# Tuning an antibody Fv against a bacterial STAS domain

Target, a bacterial STAS domain-containing protein: MGYPYVLRAGGPLQVSTVHPAQRVIRAPAVLGLPTREEFRHAANELMDEMAEGNGQLVVDLSETREVDSSGLNVLVMIHRHASDRRQAVVLRGVGPQLEYLLVLTKLDDLFAFEPGVPTPPRG

Starting antibody Fv: VH: EVQLVESGGGLVQPGGSLRLSCAASEFMNDANFFSWVRQAPGKGLEWVSVIFRKGRTYYADSVKGRFTISRDNSKNTLYLQMNSLRAEDTGVYYCAREEMGAFDYWGQGTLVTVSS VL: DIQMTQSPSSLSASVGDRVTITCQASQDISKFLNWYQQKPGKAPKLLIFDASSLQTGVPSRFSASGSGTDFTFTISSLQPEDIATYYCHQFRTYGTTFGQGTRLEIK

In silico complex, binder last:
């Protein structure tokens, strides 16, 4: 059983599901040293709930305004974990500054990309 | 060792256009990133533009919409098309190879003078 | 854009002196900072990358340190051939920026 699709704005982490073989996690506004460990752990848990050789983790960066080198490192660790499980990682809503850093460091080839989607209204 | 040679600089009137070229001594490919950096007479360095792989380009706000960076890997050549030139665009234009954010090889520069 | 402020704007020193130049970023740039030397009439040359790493072929009298917003560049024993303008350069963001430069002269 995978995680249910749940979008919760304003929490430290967002857990949602769109399809049976997909999990969505919303990255914090600042992805770096203070937030990286909690974020990495949550992402790994979502990946571990999907079967090996199947599944896709969507990392939603639409509201992320700052990523430092430690935040880039977390994305690499998430990629590595997914690769070990033969799963995919998709970065959603990557802004121009994060795109620049990914291309600059030649990390852009590790991920698939998709445009951001509107955040559902809070209930 | 990479050698970079700029050409195409010269005198041009405000509002005019000029195309700079930068010839590289080694084969260009998508793994190599290149920038243009300029220097007004007696002033400091100002980054102008960069081209990354897959045709991704970025520009300084001062030139966005007027300048276009491009590359032709089959000719080992980087270009800067400069349109709507202004007096403040006057300076020496360097092409530089970028590796992980550092400009590790530079050309000798070509002078662009924008003056009536 | 991230503003880079170098200090001092110029200085004079004697051969053998220890020279220190500082660079301050307007916001946290981690270690995304380089140092360049530009001798009169020449193109810039990379000396230091990633805040503290010495580029191949650069003499060991050059060094640098720092992280975040405050960075220091040092020449341990000034030589006559070190007459140049020195620039720091942040690459944390596109719209990458240089400091205004520090002109170094020999007394």
């Amino acid at each position: 059983m995978g995680y249910p699709y749940v979008l919760r704005a304003g929490g430290p982490l967002q857990v949602s599901t769109v399809h049976p073989a997909q999990r969505v996690i919303r990255a914090p506004a600042v992805l770096g040293l203070p937030t990286r460990e909690e974020f990495r752990h949550a992402a790994n848990e979502l990946m571990d709930e999907m079967a090996e050789g199947n599944g896709q983790l969507v990392v939603d960066l639409s509201e992320t305004r700052e990523v430092d080198s430690s935040g880039l490192n977390v994305l690499v660790m998430i990629h590595r974990h997914a690769s070990d499980r033969r799963q995919a990682v998709v970065l959603r809503g990557v802004g121009p500054q994060l795109e620049y850093l990914l291309v600059l460091t030649k990390l852009d080839d590790l991920f698939a990309f998709e445009p951001g989607v509107p955040t559902p209204p809070r209930g | 060792e990479v050698q970079l040679v700029e050409s195409g600089g010269g005198l041009v009137q405000p509002g005019g256009s000029l195309r700079l070229s930068c010839a590289a001594s080694e084969f260009m490919n998508d793994a190599n990133f290149f920038s243009w950096v300029r220097q007004a007479p007696g002033k400091g360095l100002e980054w102008v533009s960069v081209i990354f792989r897959k045709g991704r380009t970025y520009y300084a706000d001062s030139v966005k919409g007027r300048f276009t960076i491009s590359r032709d890997n089959s000719k080992n050549t980087l270009y800067l098309q400069m349109n709507s030139l202004r007096a403040e665009d006057t300076g020496v234009y360097y092409c530089a190879r970028e590796e992980m954010g550092a400009f590790d090889y530079w050309g000798q520069g070509t002078l662009v003078t924008v003056s009536s | 854009d991230i503003q880079m402020t170098q200090s001092p704007s110029s200085l004079s020193a004697s051969v053998g002196d220890r020279v220190t130049i500082t660079c301050q970023a307007s916001q946290d740039i981690s270690k995304f900072l380089n140092w360049y030397q530009q001798k009169p009439g020449k193109a810039p040359k990379l000396l230091i990358f990633d805040a503290s790493s010495l580029q191949t072929g650069v003499p060991s009298r050059f060094s640098a340190s720092g992280s975040g917003t405050d960075f220091t560049f040092t020449i341990s024993s000034l030589q006559p051939e070190d007459i140049a303008t020195y620039y720091c350069h942040q690459f944390r963001t596109y719209g990458t920026t240089f400091g205004q430069g520090t002109r170094l002269e020999i007394k």

The site comprises helical target residues S69, L72, P96, Q97, E99, Y100, L101, V103, L104, T105, D108 and D109, plus loop residues E66, V67, D68 and K106. All structures and effects on binding come from a predictive model, with nothing measured.

Heavy chain (HC) and light chain (LC) residues are numbered sequentially along each chain. Each variant is compared with its parent, the best design so far. The first parent has no reliably modelled binding position.

## Loops of both chains

What do HC R53Y in CDR-H2 and LC S30Q in CDR-L1 do together?

Prediction: The pair is disfavored by the calculation. One mutation removes a charge and the other lengthens a polar side chain, but neither design docks convincingly, so contacts offer no explanation.

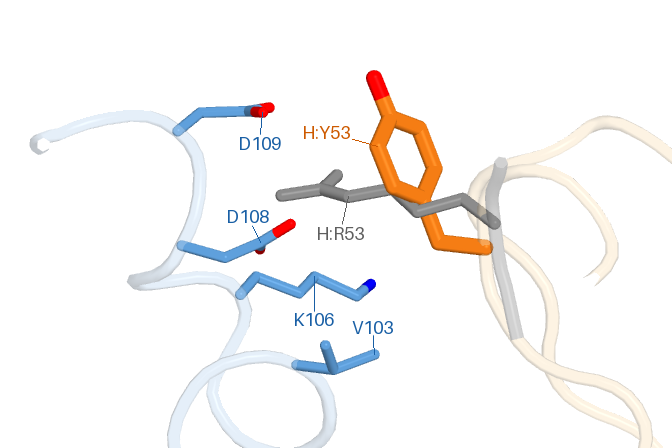
HC R53Y near target V103, K106, D108 and D109, with the old side chain gray, the new one orange and target residues blue. Here and below, any dashes link polar atoms that lie close in one sampled model; only those that persist from model to model count as bonds in the text.

How does HC G101K in CDR-H3 fare with LC F32L in CDR-L1?

Prediction: The variant is predicted to bind worse. Glycine becomes a long cation and an aromatic ring is lost, but placement remains too uncertain to say why this hurts.

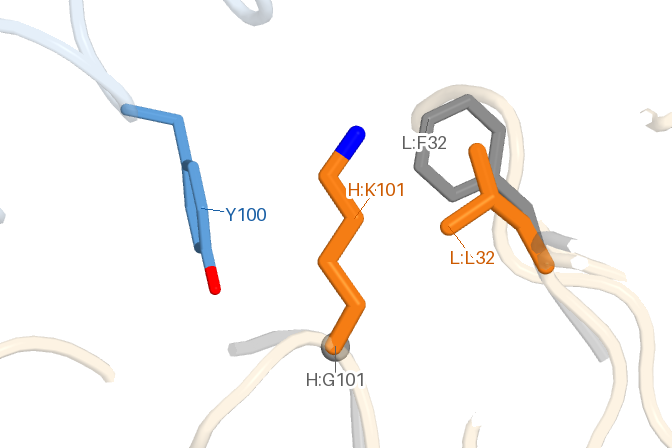
HC G101K and LC F32L near target Y100, with the parent laid onto the variant's pose.

What if HC R53Y is paired with HC Y58L, also in CDR-H2?

Prediction: Predicted affinity falls, again without a dependable pose. Both variants containing HC R53Y lose ground, though neither isolates it. The starting design remains the parent.

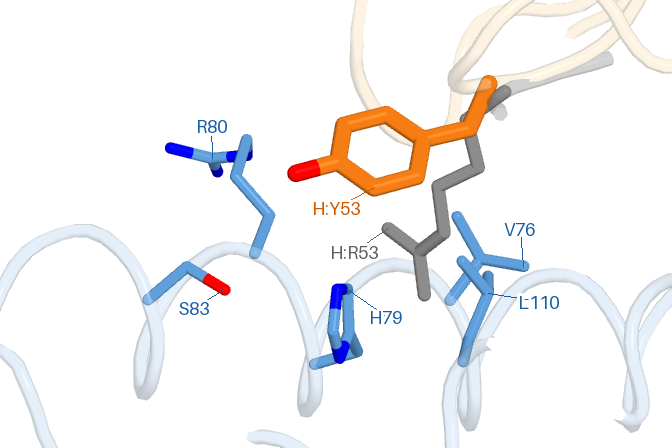
HC R53Y near target V76, H79, R80, S83 and L110, with the parent laid onto the variant's pose.

## CDR-L3 and its neighbors

What does LC Y94P do in CDR-L3?

Prediction: Predicted affinity increases, and the mutation is kept. A credible pose emerges, with LC P94 resting against target Y100. Proline restricts the backbone and pairs well with aromatic rings, so it may both shape the loop and provide a compact packing surface.

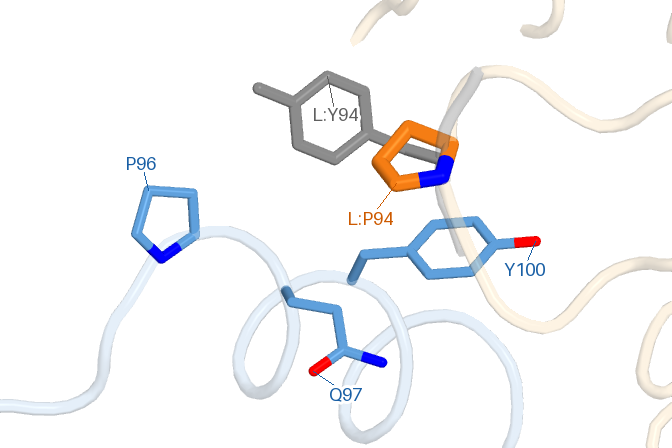
LC Y94P near target P96, Q97 and Y100.

What follows from HC M100H with LC T93L?

Prediction: Predicted affinity drops sharply. In the parent, HC M100 lies against target T105, and the backbone of LC T93 hydrogen-bonds to target Y100. The variant has no trustworthy pose. Either the stiffer histidine or the larger leucine could be responsible.

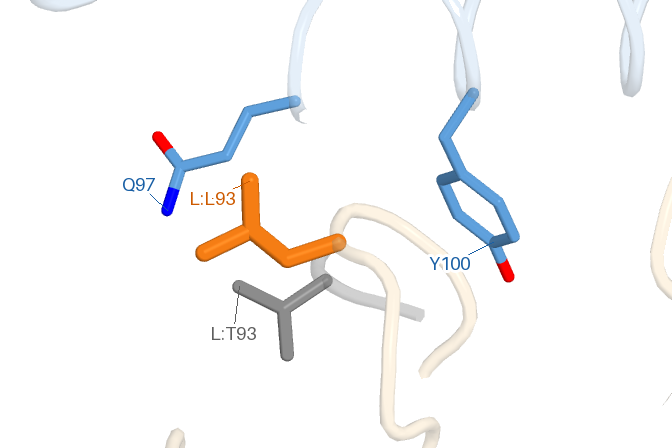
LC T93L near target Q97 and Y100.

## The heavy chain loops and the helical patch

How do HC R56L and LC K31T affect the interface?

Prediction: The calculation favors them, and both enter the parent. HC R56 packed against target E99 and V103 and formed a salt bridge with the glutamate. Leucine keeps only the V103 contact, a reasonable nonpolar match. LC K31 had no consistent partner, while threonine grazes target S69. The salt bridge appears dispensable, but credit cannot be divided.

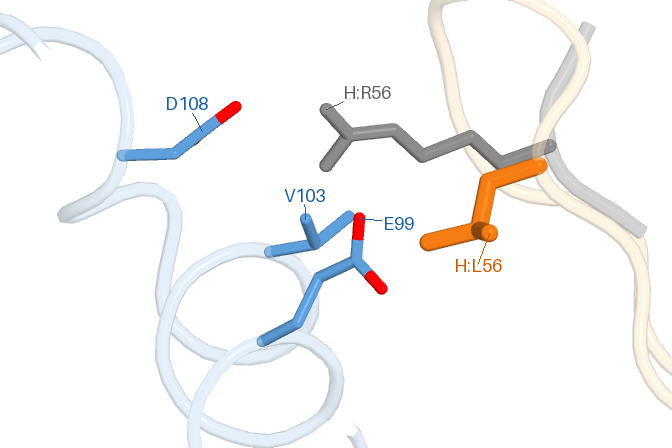
HC R56L near target E99, V103 and D108.

What happens with HC E98D and LC P94R?

Prediction: The variant is predicted to bind far worse, and its placement becomes uncertain. HC E98 only brushed target L104, whereas LC P94 sat against target Y100. Replacing proline with a flexible cation is the likelier cause, though the shortened acid may contribute.

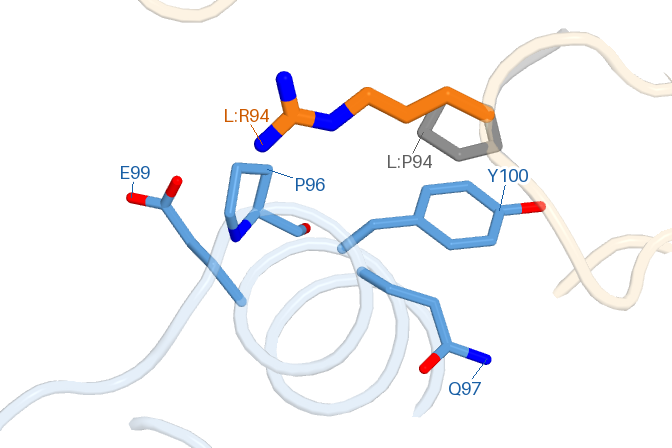
LC P94R near target P96, Q97, E99 and Y100, with the variant laid onto the parent's pose.

What is the effect of HC G101N alone?

Prediction: Predicted affinity decreases. Glycine skimmed target L104, and asparagine skims both L104 and T105. The larger changes lie elsewhere. HC N32 gains hydrogen bonds to the backbone of target V103 and L104 and packs against target K106. However, K106 loses its hydrogen bonds with HC A31 and R53 and its packing with HC F33. Adding a side chain here seems to shift the neighboring loops unfavorably.

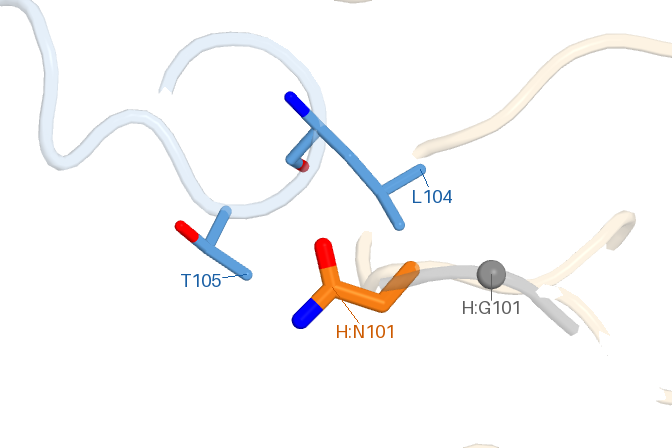
HC G101N near target L104 and T105.

How does HC L56Y combine with LC P94G?

Prediction: Predicted affinity falls steeply. HC L56 covered target V103 and LC P94 met target Y100, but the variant no longer settles into a reliable pose. Tyrosine may be too bulky, or glycine may leave CDR-L3 too flexible.

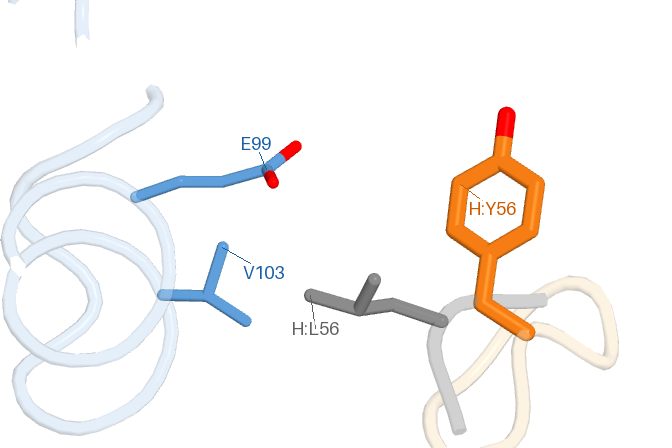
HC L56Y near target E99 and V103, with the variant laid onto the parent's pose.

What about HC E98N and HC M100K, both in CDR-H3?

Prediction: This variant is predicted to bind better and becomes the parent. HC N98 brushes target L104 just as glutamate did. Methionine's packing against target T105 gives way to lysine's light contact with L104 and T105. These contacts do not explain the gain, although a more positive loop might suit a site rich in acidic residues.

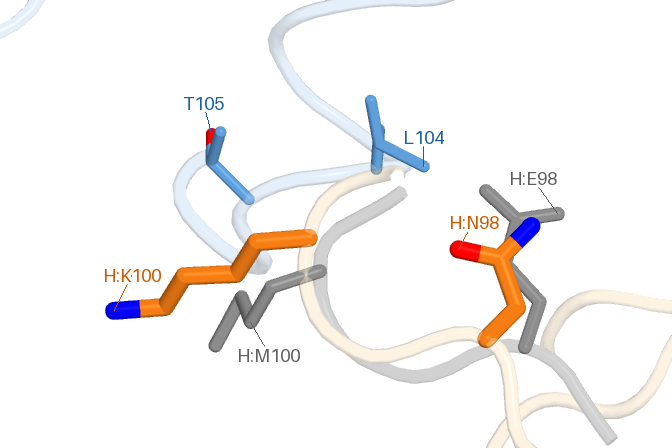
HC M100K and HC E98N near target L104 and T105.

What does HC F52L change in CDR-H2?

Prediction: Predicted affinity rises, so leucine is carried forward. Phenylalanine packed against target Y100, V103 and L104, and leucine retains the two aliphatic partners. Meanwhile, HC K54 gains a salt bridge with target D108, and HC L56 reaches target E99. The smaller side chain may let the loop seat more closely.

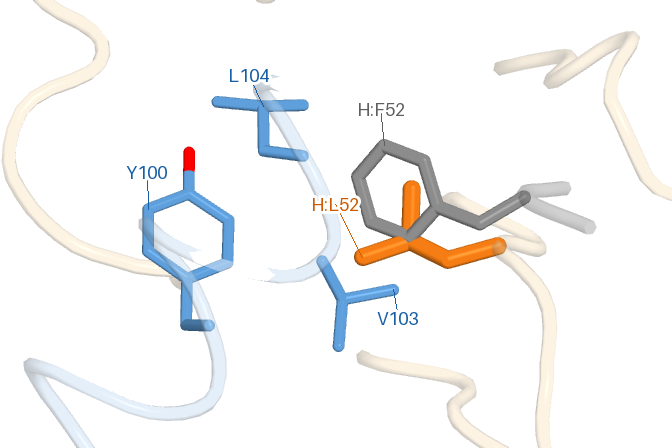
HC F52L near target Y100, V103 and L104.

## Around target Y100

What results from LC T93I with LC P94W?

Prediction: The calculation strongly disfavors the pair. Isoleucine meets target Q97, tryptophan spreads across target P96, Q97 and Y100, and HC L52 also reaches Y100. Yet the backbone hydrogen bonds from LC positions 91 and 93 to that tyrosine disappear, as does the salt bridge between HC K54 and target D109. Extra bulk apparently buys packing at the expense of polar geometry.

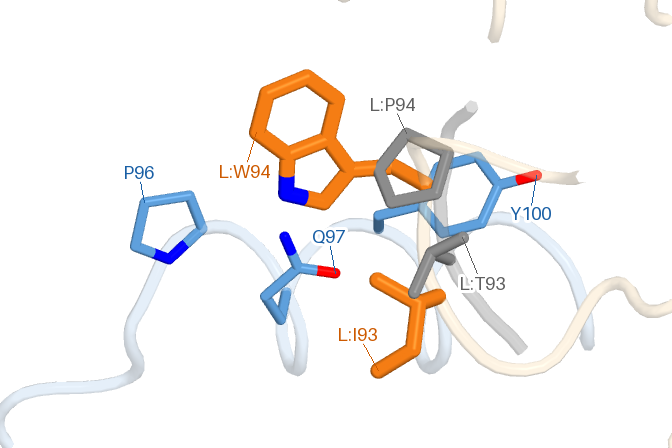
LC P94W and LC T93I near target P96, Q97 and Y100.

How do HC Y58M and HC E99D fare?

Prediction: Predicted affinity decreases greatly. Methionine still lies against target Y100, though without an aromatic ring. HC E99 formed a salt bridge with target K106, whereas aspartate finds no lasting partner. Its shorter reach is a plausible cause, but the lost ring may matter too.

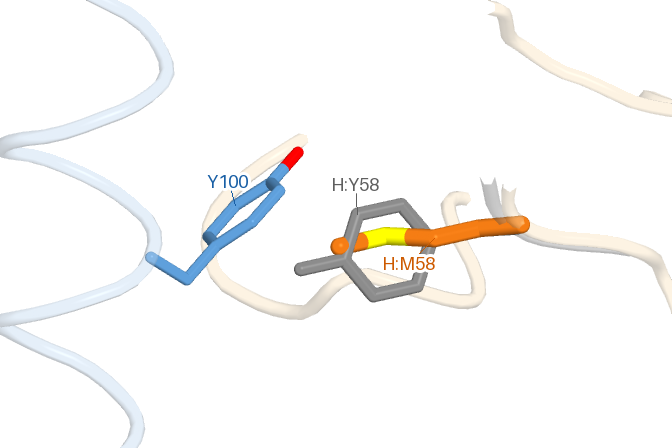
HC Y58M near target Y100, with the parent laid onto the variant's pose.

## CDR-H1 and CDR-L1

What do HC A31D and LC S30D bring?

Prediction: Predicted affinity increases, and both are kept. HC position 31 retains its backbone hydrogen bond to target K106. LC D30 preserves serine's hydrogen bond to target S69 and adds one to that residue's backbone, despite approaching the like charge of target D68. LC R92 gains a salt bridge with target E66, while LC F32 loses contact with target D68. The new polar interactions may outweigh the repulsion, though neither mutation is tested alone.

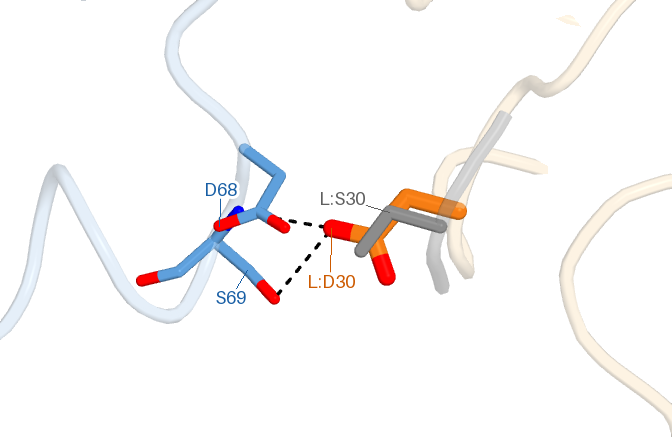
LC S30D near target D68 and S69.

## The whole interface

The best design carries HC A31D, F52L, R56L, E98N and M100K with LC S30D, K31T and Y94P. It has a confidently modelled interface and is predicted to bind far better than the start.

Final sequence: VH: EVQLVESGGGLVQPGGSLRLSCAASEFMNDDNFFSWVRQAPGKGLEWVSVILRKGLTYYADSVKGRFTISRDNSKNTLYLQMNSLRAEDTGVYYCARNEKGAFDYWGQGTLVTVSS VL: DIQMTQSPSSLSASVGDRVTITCQASQDIDTFLNWYQQKPGKAPKLLIFDASSLQTGVPSRFSASGSGTDFTFTISSLQPEDIATYYCHQFRTPGTTFGQGTRLEIK

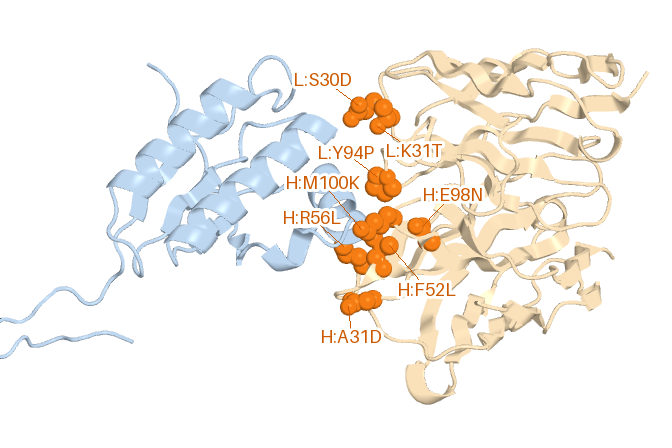
The final complex, with the target pale blue, the binder pale orange and side chains that differ from the start as orange spheres.

The predictions favor a nonpolar center with polar edges. Target Y100 is best served by a compact, rigid proline at LC 94, tyrosine at HC 58, and hydrogen bonds from the backbone of LC F91 and T93. Target V103 and L104 suit moderate hydrophobic bulk: leucine at HC 52 meets both, as does HC F33, while leucine at HC 56 covers V103.

At one edge, the model favors cations at HC 53 and 54 for target D108 and D109, with HC D31, F33 and R53 holding target K106. At the other, it favors a hydrogen-bond acceptor at LC 30 for target S69 and arginine at LC 92 for target E66.

The calculations argue against replacing LC P94, enlarging LC T93 or HC G101, and shortening HC E99 while removing the HC Y58 ring. Most of these warnings come from paired mutations, so individual blame remains uncertain. Added packing is disfavored here when it comes with the loss of hydrogen bonds around target Y100 or K106.